Student: The target is the ribosome assembly RNA-binding protein YhbY from a Myxococcales bacterium: MARPAAKKKPLEPLTGRQRKHLRGLGHHVEPIVQIGHQGLTDAVAKAVDEALEHHELIKVKVGKNAPDPDRPAIADQLKDRLRCHVVQTMGRVITLYREASDEERRTITLPAVRPDEPEEEE

The starting nanobody, numbered sequentially along its chain, is: QVQLVESGGGLVQPGGSLRLSCAASGSISNIYLMGWYRQAPGEQRESVASMTIIRLAKYADSVKGRFTISRDNAKNTVALQMNSLKPEDTAVYYCHAEQFADNKHYDYWGQGTQVTVSS

This is the structural model for those sequences.
Amino acid sequence: MARPAAKKKPLEPLTGRQRKHLRGLGHHVEPIVQIGHQGLTDAVAKAVDEALEHHELIKVKVGKNAPDPDRPAIADQLKDRLRCHVVQTMGRVITLYREASDEERRTITLPAVRPDEPEEEE
Amino acid sequence: QVQLVESGGGLVQPGGSLRLSCAASGSISNIYLMGWYRQAPGEQRESVASMTIIRLAKYADSVKGRFTISRDNAKNTVALQMNSLKPEDTAVYYCHAEQFADNKHYDYWGQGTQVTVSS
């Protein structure tokens, strides 16, 4: 399969400090998008994209009736399709982060990247 | 649906303080943002302050250092402490909320409360 023509490259991977910061910020956040029995449809992806643009740090719940509850596959699809970061996968809940394109909507400031800090695996 | 009820407006002298409060009721799950807008006569409604469910606040430049927004996520209430009030802060203040429900985004507005800063 030919790679689609890329518009923009993905953001740099999150550092361990950045990931920890985001996990702390989102600790009490409830999921705001549900993935149901039809899976990651275009409508669901659009809902996640809109939620990320409005709120930057969100949680998505994969319902028990979703096709194959393999969280890594769904998280990878979200990451690739929406050009966002997977902060954490815990049970059926996936935490996502993406900086809003509209500067007026940006509220989250990530810790600075240290030159020698290794990237953590997502 | 979500209903927003404001309180705390009134008349105050320059340099004074007021505290606005807003409570959300109804179908209040996933209210991700709460905040305040204001509108003076003949002006467009403008954002004053907002706070996300993760307690990150934004303020209009004209109110930074004077106004403080706070939010109680358990009760879905938001408050605006307004200190060092100036005549240019005179406006109707509206509570605003953003909710994500059924994979859709919704905006809600209160009916407004008048704040008048005058000698």

All structures and binding changes here are computational predictions, not observations.

In the first round, does F100Y+N103F damage the interface? In the nanobody's CDR3 loop, Phe100 rests against target Ile32 and Ala51, while Asn103 touches target Val33 and hydrogen-bonds to Gln34's backbone.

Tutor: Yes, predicted binding suffers, so the starting design remains the current lead. Tyr100 gains a hydrogen bond to target Ala47's backbone. Phe103 reaches target Val44 and Ala47 but loses the Gln34 bond, which may outweigh the added packing.

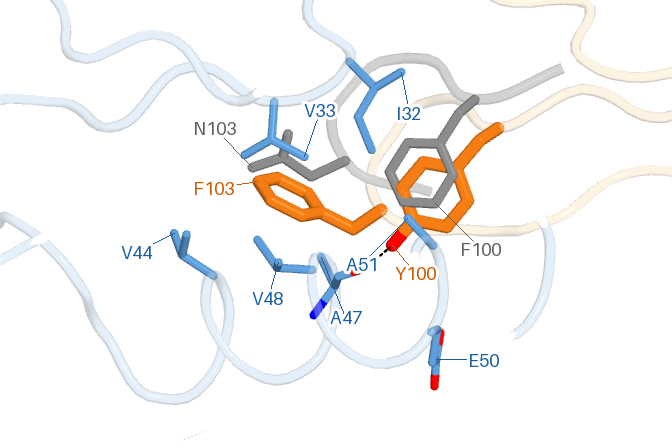
F100Y+N103F, with old side chains gray, new ones orange, and target residues including Ile32, Val33 and Ala47 blue. In every panel, a dashed line is a polar contact in that particular model; only those that persist from model to model count as bonds in the text.

Student: Nanobody Asn30, in CDR1, also touches target Ile32. How does N30W+F100L change binding?

Tutor: It sharply erodes predicted binding and is dropped. No reliable pose emerges, so contacts cannot tell us which replacement is responsible.

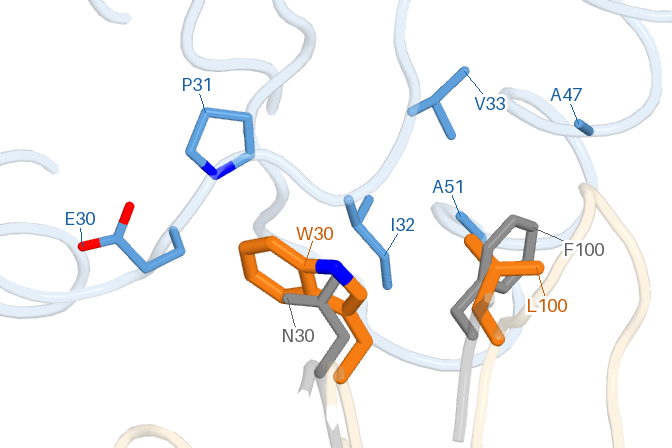
N30W+F100L beside target Pro31, Ile32 and Ala51.

Student: Ile54, in CDR2, lies against target Leu25 and Ile108. Verdict on I54V?

Tutor: About neutral in the prediction, so Ile54 stays. The shorter valine keeps Leu25 and loses Ile108, suggesting that this position can do without the latter contact.

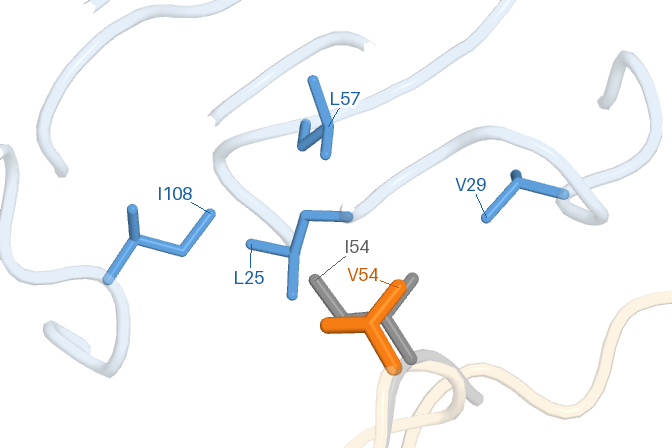
I54V near target Leu25, Val29, Leu57 and Ile108.

Student: Nanobody Leu56 meets target Thr107 and Ile108, and nanobody His105 meets target His54. Is the interaction likely to be reinforced by L56M+H105S?

Tutor: No, it is predicted to be undermined, and neither is kept. The complex is too uncertain to describe, though serine would offer less packing surface than histidine.

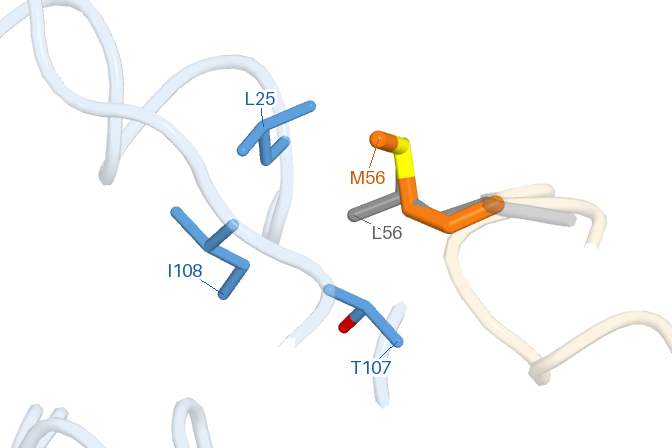
L56M beside target Leu25, Thr107 and Ile108.

Student: Back to nanobody Phe100, on target Ile32 and Ala51, and Asn103, on target Val33 and Gln34. Does F100L+N103L help or hurt?

Tutor: It hurts modelled binding, so the current lead stands. The pair removes an aromatic ring and a polar amide, but without a dependable pose the cause stays open.

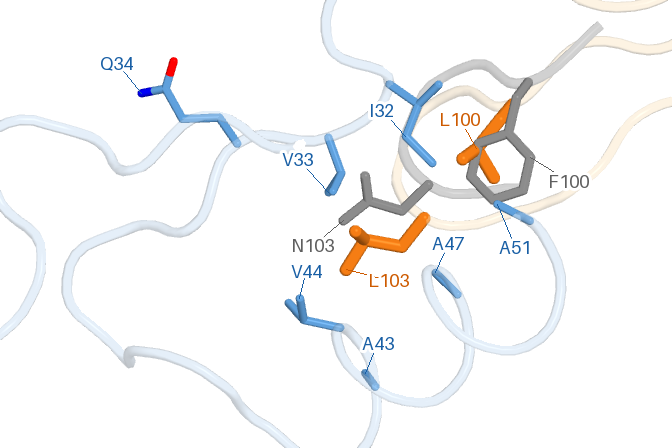
F100L+N103L near target Ile32, Val33, Gln34 and Ala51.

Student: Nanobody Ile53 only grazes target Val29. Does I53V+F100Y, which also changes the ring on target Ile32 and Ala51, damage the interface?

Tutor: No, binding is expected to hold about level, and the current lead is unchanged. Val53 makes no lasting contact. Tyr100 keeps the old packing, touches target His55 and hydrogen-bonds to target His54. Tyrosine seems tolerable, which casts suspicion on Phe103 in the first round.

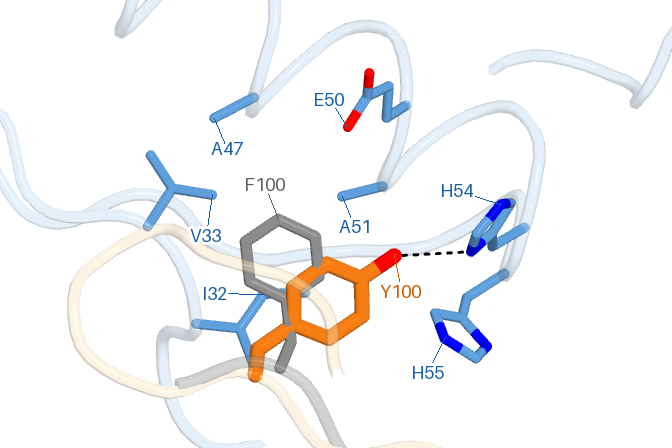
F100Y among target Ile32, Ala51, His54 and His55.

Student: Tyr32, in CDR1, nestles against target Val29, Ile32 and His55 and hydrogen-bonds to Leu57's backbone. Nanobody Asn103 bonds to target Gln34. What does Y32W+N103S do to binding?

Tutor: It erodes computed binding severely, and the pair is discarded. The nanobody cannot be placed with confidence. Both backbone bonds could be at risk, but neither replacement can be blamed individually.

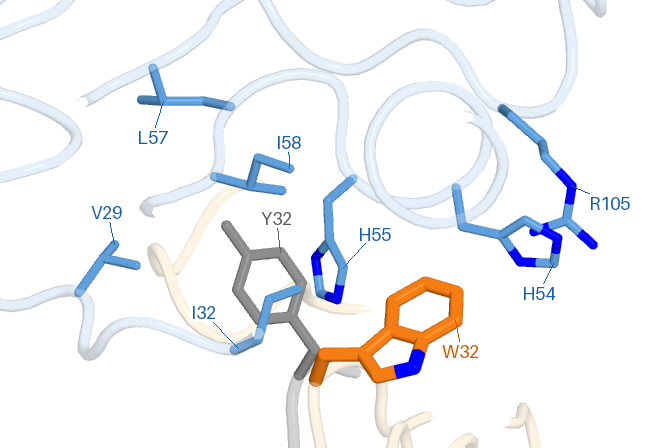
Y32W near target Val29, Ile32, His55 and Leu57.

Student: Nanobody Leu56 leans on target Thr107 and Ile108, and Phe100 on target Ile32 and Ala51. Verdict on L56I+F100L?

Tutor: Strongly detrimental, as predicted, so it is not adopted. There are no trustworthy contacts to inspect. Still, every pair containing Leu100 has fared worse, hinting that this position needs a broad aromatic face.

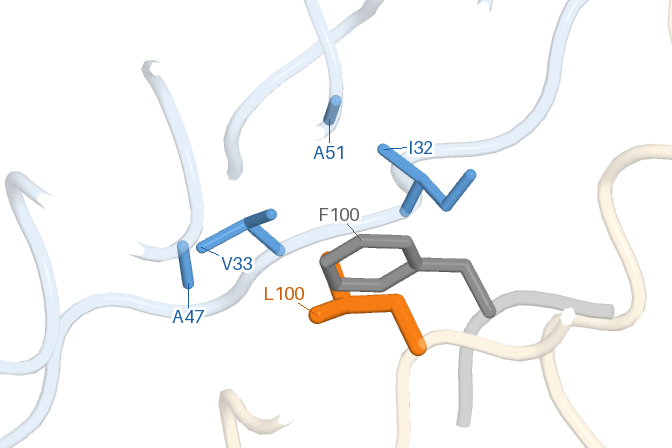
F100L beside target Ile32, Val33, Ala47 and Ala51.

Student: Is the interaction likely to be reinforced by Y32I+N103S? These are again the nanobody residues bonded to the backbone at target Leu57 and Gln34.

Tutor: No, the prediction is that it is badly undermined, and we keep the starting design. The binding geometry is unresolved. Both rounds changing Tyr32 include Ser103, so they cannot establish what position 32 tolerates.

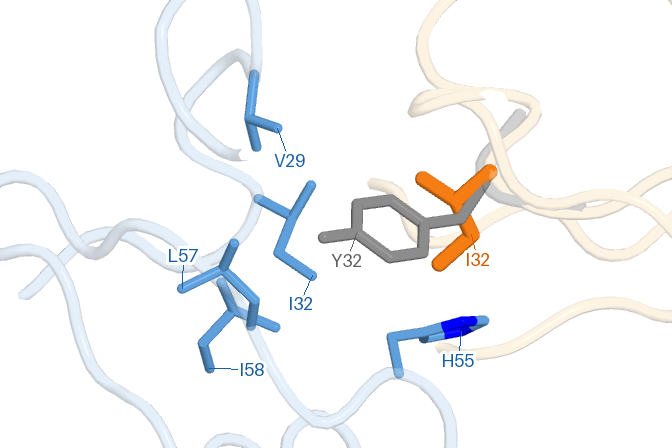
Y32I near target Val29, Ile32, His55 and Leu57.

Student: Does F100W alone, changing the ring that sits on target Ile32 and Ala51, help or hurt?

Tutor: It helps predicted binding, and this design becomes the current lead. Trp100 retains those contacts, extends to target Glu50, His54 and His55, and hydrogen-bonds to His55. Nanobody Tyr32 also gains a bond to target Glu30's backbone. The larger indole probably covers more of the target helix while supplying a hydrogen-bond donor that phenylalanine lacks.

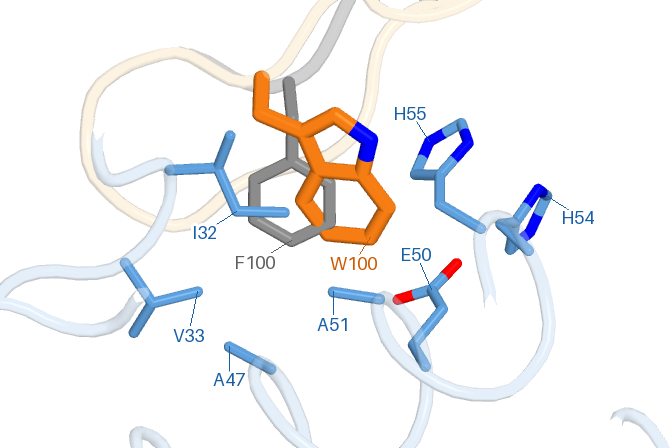
F100W among target Ile32, Glu50, Ala51, His54 and His55.

Student: Nanobody Ile54 contacts target Leu25 and Ile108, and His105 contacts target His54. Can you tell me whether I54L+H105R damages the interface?

Tutor: No, it is predicted to benefit binding, and both join Trp100 in the current lead. Leu54 trades Ile108 for target Val29 and Leu57, keeping Leu25. Arg105 stays against His54 and forms a salt bridge with target Glu50.

Neighbors adjust too. Nanobody Glu98 swaps a salt bridge with the target's own Arg105 for a hydrogen bond to target His55, while Trp100 gives up its His55 bond and His54 contact. Better hydrophobic fit and the new charge pairing could each explain the gain.

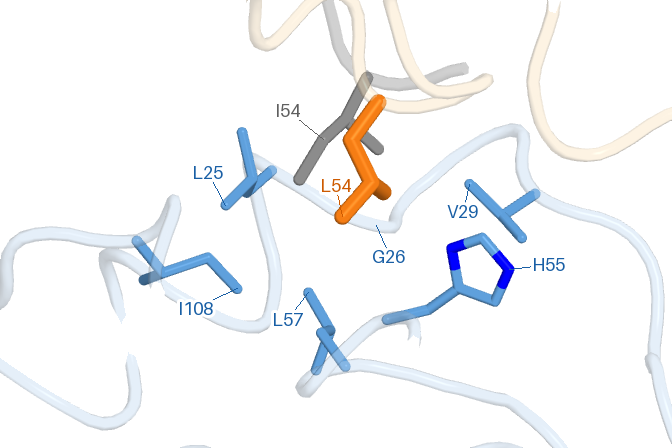
I54L beside target Leu25, Val29, Leu57 and Ile108.

Student: With nanobody Glu98 bonded to target His55, and Asn103 to target Gln34, how does E98R+N103F change binding?

Tutor: It greatly erodes expected binding and is set aside. No convincing pose is available, but reversing a charge near the target's Arg105 might cause repulsion, and Phe103 is already suspect.

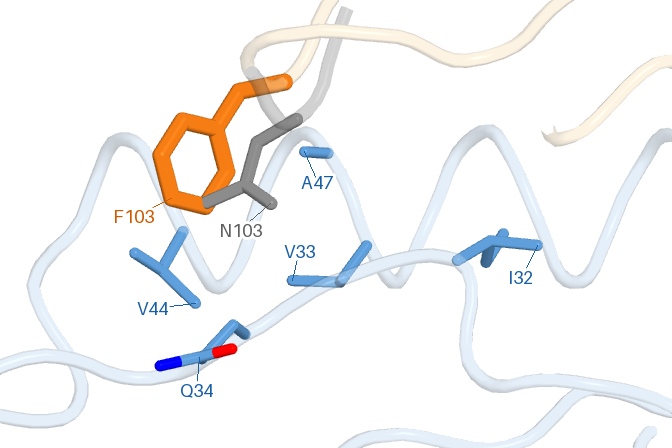
N103F near target Val33, Gln34, Val44 and Ala47.

Student: Verdict on N103Y+R105K? Nanobody Asn103 holds target Val33 and Gln34, and nanobody Arg105 holds target Glu50 and His54.

Tutor: Highly detrimental to modelled binding, so the current lead stays. Tyr103 preserves the Gln34 backbone bond and adds target Val44 and Ala47. Lys105 touches His54 but loses the Glu50 salt bridge. That loss is a plausible cause, suggesting that arginine's reach and forked tip matter beyond its charge, though tyrosine may contribute.

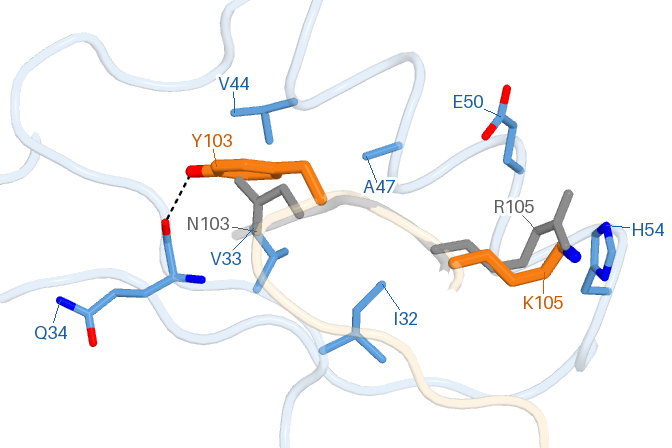
N103Y+R105K beside target Val33, Gln34, Glu50 and His54.

Student: Is the interaction likely to be reinforced by N103T alone, at that same contact with target Val33 and Gln34?

Tutor: No, it is computed to be undermined, so Asn103 remains. Threonine touches target Val33 and Ala47 but lacks the Gln34 bond. This single replacement gives the clearest sign that asparagine suits the site, probably by pairing with the target strand's backbone.

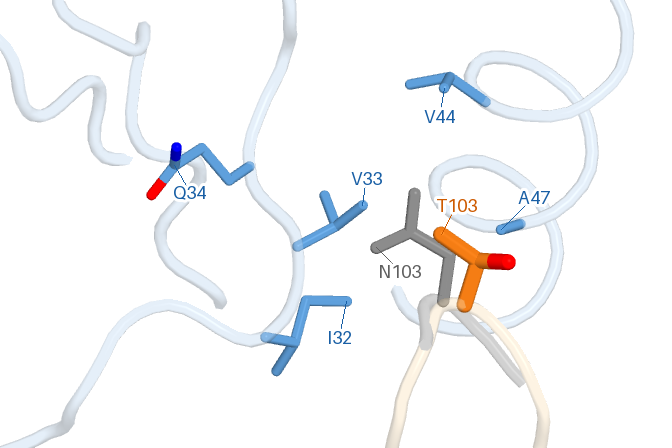
N103T near target Val33, Gln34 and Ala47.

Student: Nanobody Leu56 now touches target Leu25, Thr107 and Ile108, and nanobody Arg105 pairs with target Glu50. Does L56V+R105H help or hurt?

Tutor: It hurts predicted binding considerably, and neither is carried forward. Val56 reaches only Thr107, and His105 keeps target His54 without the salt bridge. Nanobody Tyr32 and Glu98 also lose bonds to target Glu30 and His55, respectively. Both new side chains may be too short.

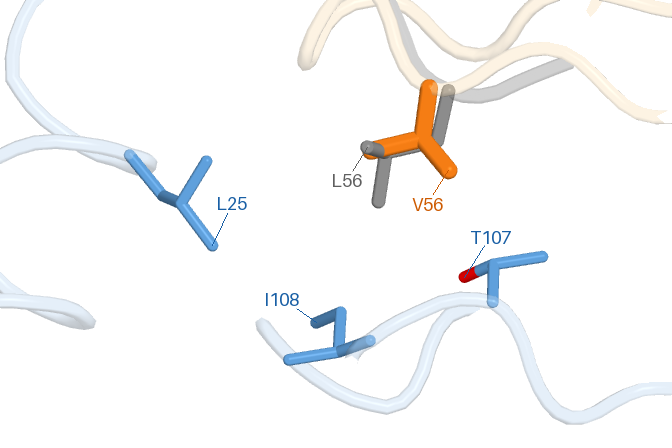
L56V beside target Leu25, Thr107 and Ile108.

Student: Nanobody Leu54 covers target Leu25, Val29 and Leu57, and Trp100 covers target Ile32, Glu50 and Ala51. Does L54I+W100F damage the interface?

Tutor: Yes, binding is expected to suffer, so Leu54 and Trp100 stay. Ile54 returns to target Ile108, abandoning Val29 and Leu57, while Phe100 exchanges Glu50 for target His55. Nanobody Arg105 is still present, so it apparently cannot sustain the earlier gains by itself.

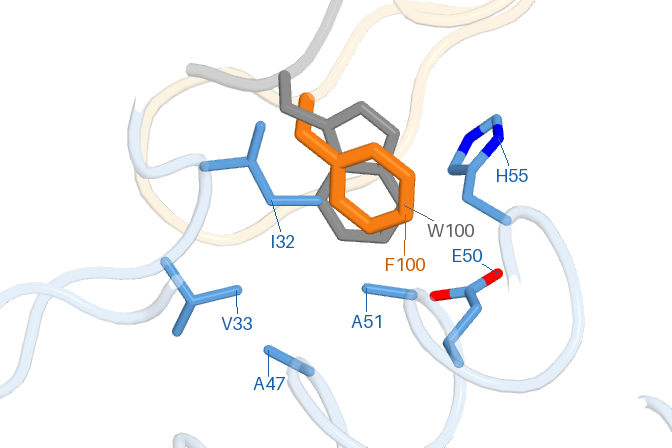
W100F among target Ile32, Glu50, Ala51 and His55.

Student: Nanobody Asn30 now just brushes target Glu30 and Pro31. Tyr32 lies against target Val29, Ile32 and His55, bonding to the backbone of Glu30 and Ile32. How does N30Q+Y32W change binding?

Tutor: It boosts predicted binding, and both enter the current lead. The longer Gln30 hydrogen-bonds to target Pro31's backbone. Trp32 gives up tyrosine's bonds but keeps its packing and adds target Ile58. Extra reach, a broader ring or both may be responsible. Trp32 fared badly alongside Ser103 in the starting design, so a losing pair need not rule out each member.

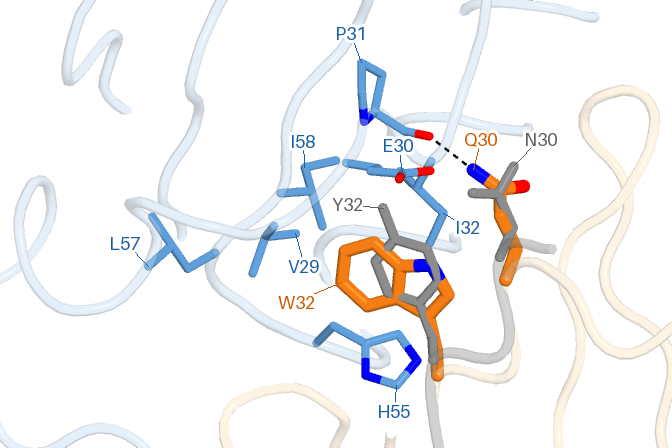
N30Q+Y32W near target Val29, Pro31, Ile32, His55 and Ile58.

Student: Which design is best overall?

Tutor: The one carrying N30Q+Y32W+I54L+F100W+H105R, with a confidently modelled interface and far better predicted binding than the start: QVQLVESGGGLVQPGGSLRLSCAASGSISQIWLMGWYRQAPGEQRESVASMTILRLAKYADSVKGRFTISRDNAKNTVALQMNSLKPEDTAVYYCHAEQWADNKRYDYWGQGTQVTVSS

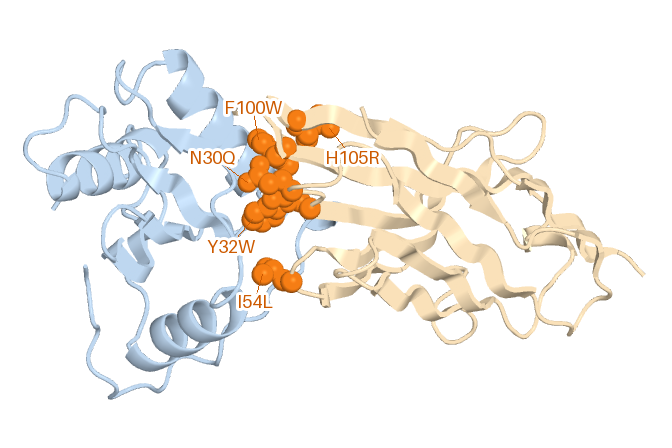
The final complex, with the target pale blue, the nanobody pale orange and side chains that differ from the start as orange spheres.

Student: What does this target want from a binder?

Tutor: The predictions favor large aromatics around target Ile32: nanobody Trp32 toward target Val29, His55 and Ile58, and Trp100 toward target Glu50 and Ala51. They also favor leucines in CDR2, with Leu54 on target Leu25, Val29 and Leu57, and Leu56 on target Thr107 and Ile108.

Around that packing, they favor well-placed polar groups. Nanobody Arg105 pairs with target Glu50, Glu98 bonds to target His54 and His55, and Gln30 and Asn103 bond to the backbone at target Pro31 and Gln34. Nanobody Lys58, never varied, holds the backbone at target Glu104 and Arg106.

They argue against replacing the nanobody's Asn103, even for extra hydrophobic contact. Less certainly, because these come only in pairs, they discourage leucine at 100, isoleucine at 32, arginine at 98, and giving up Leu56 or Arg105.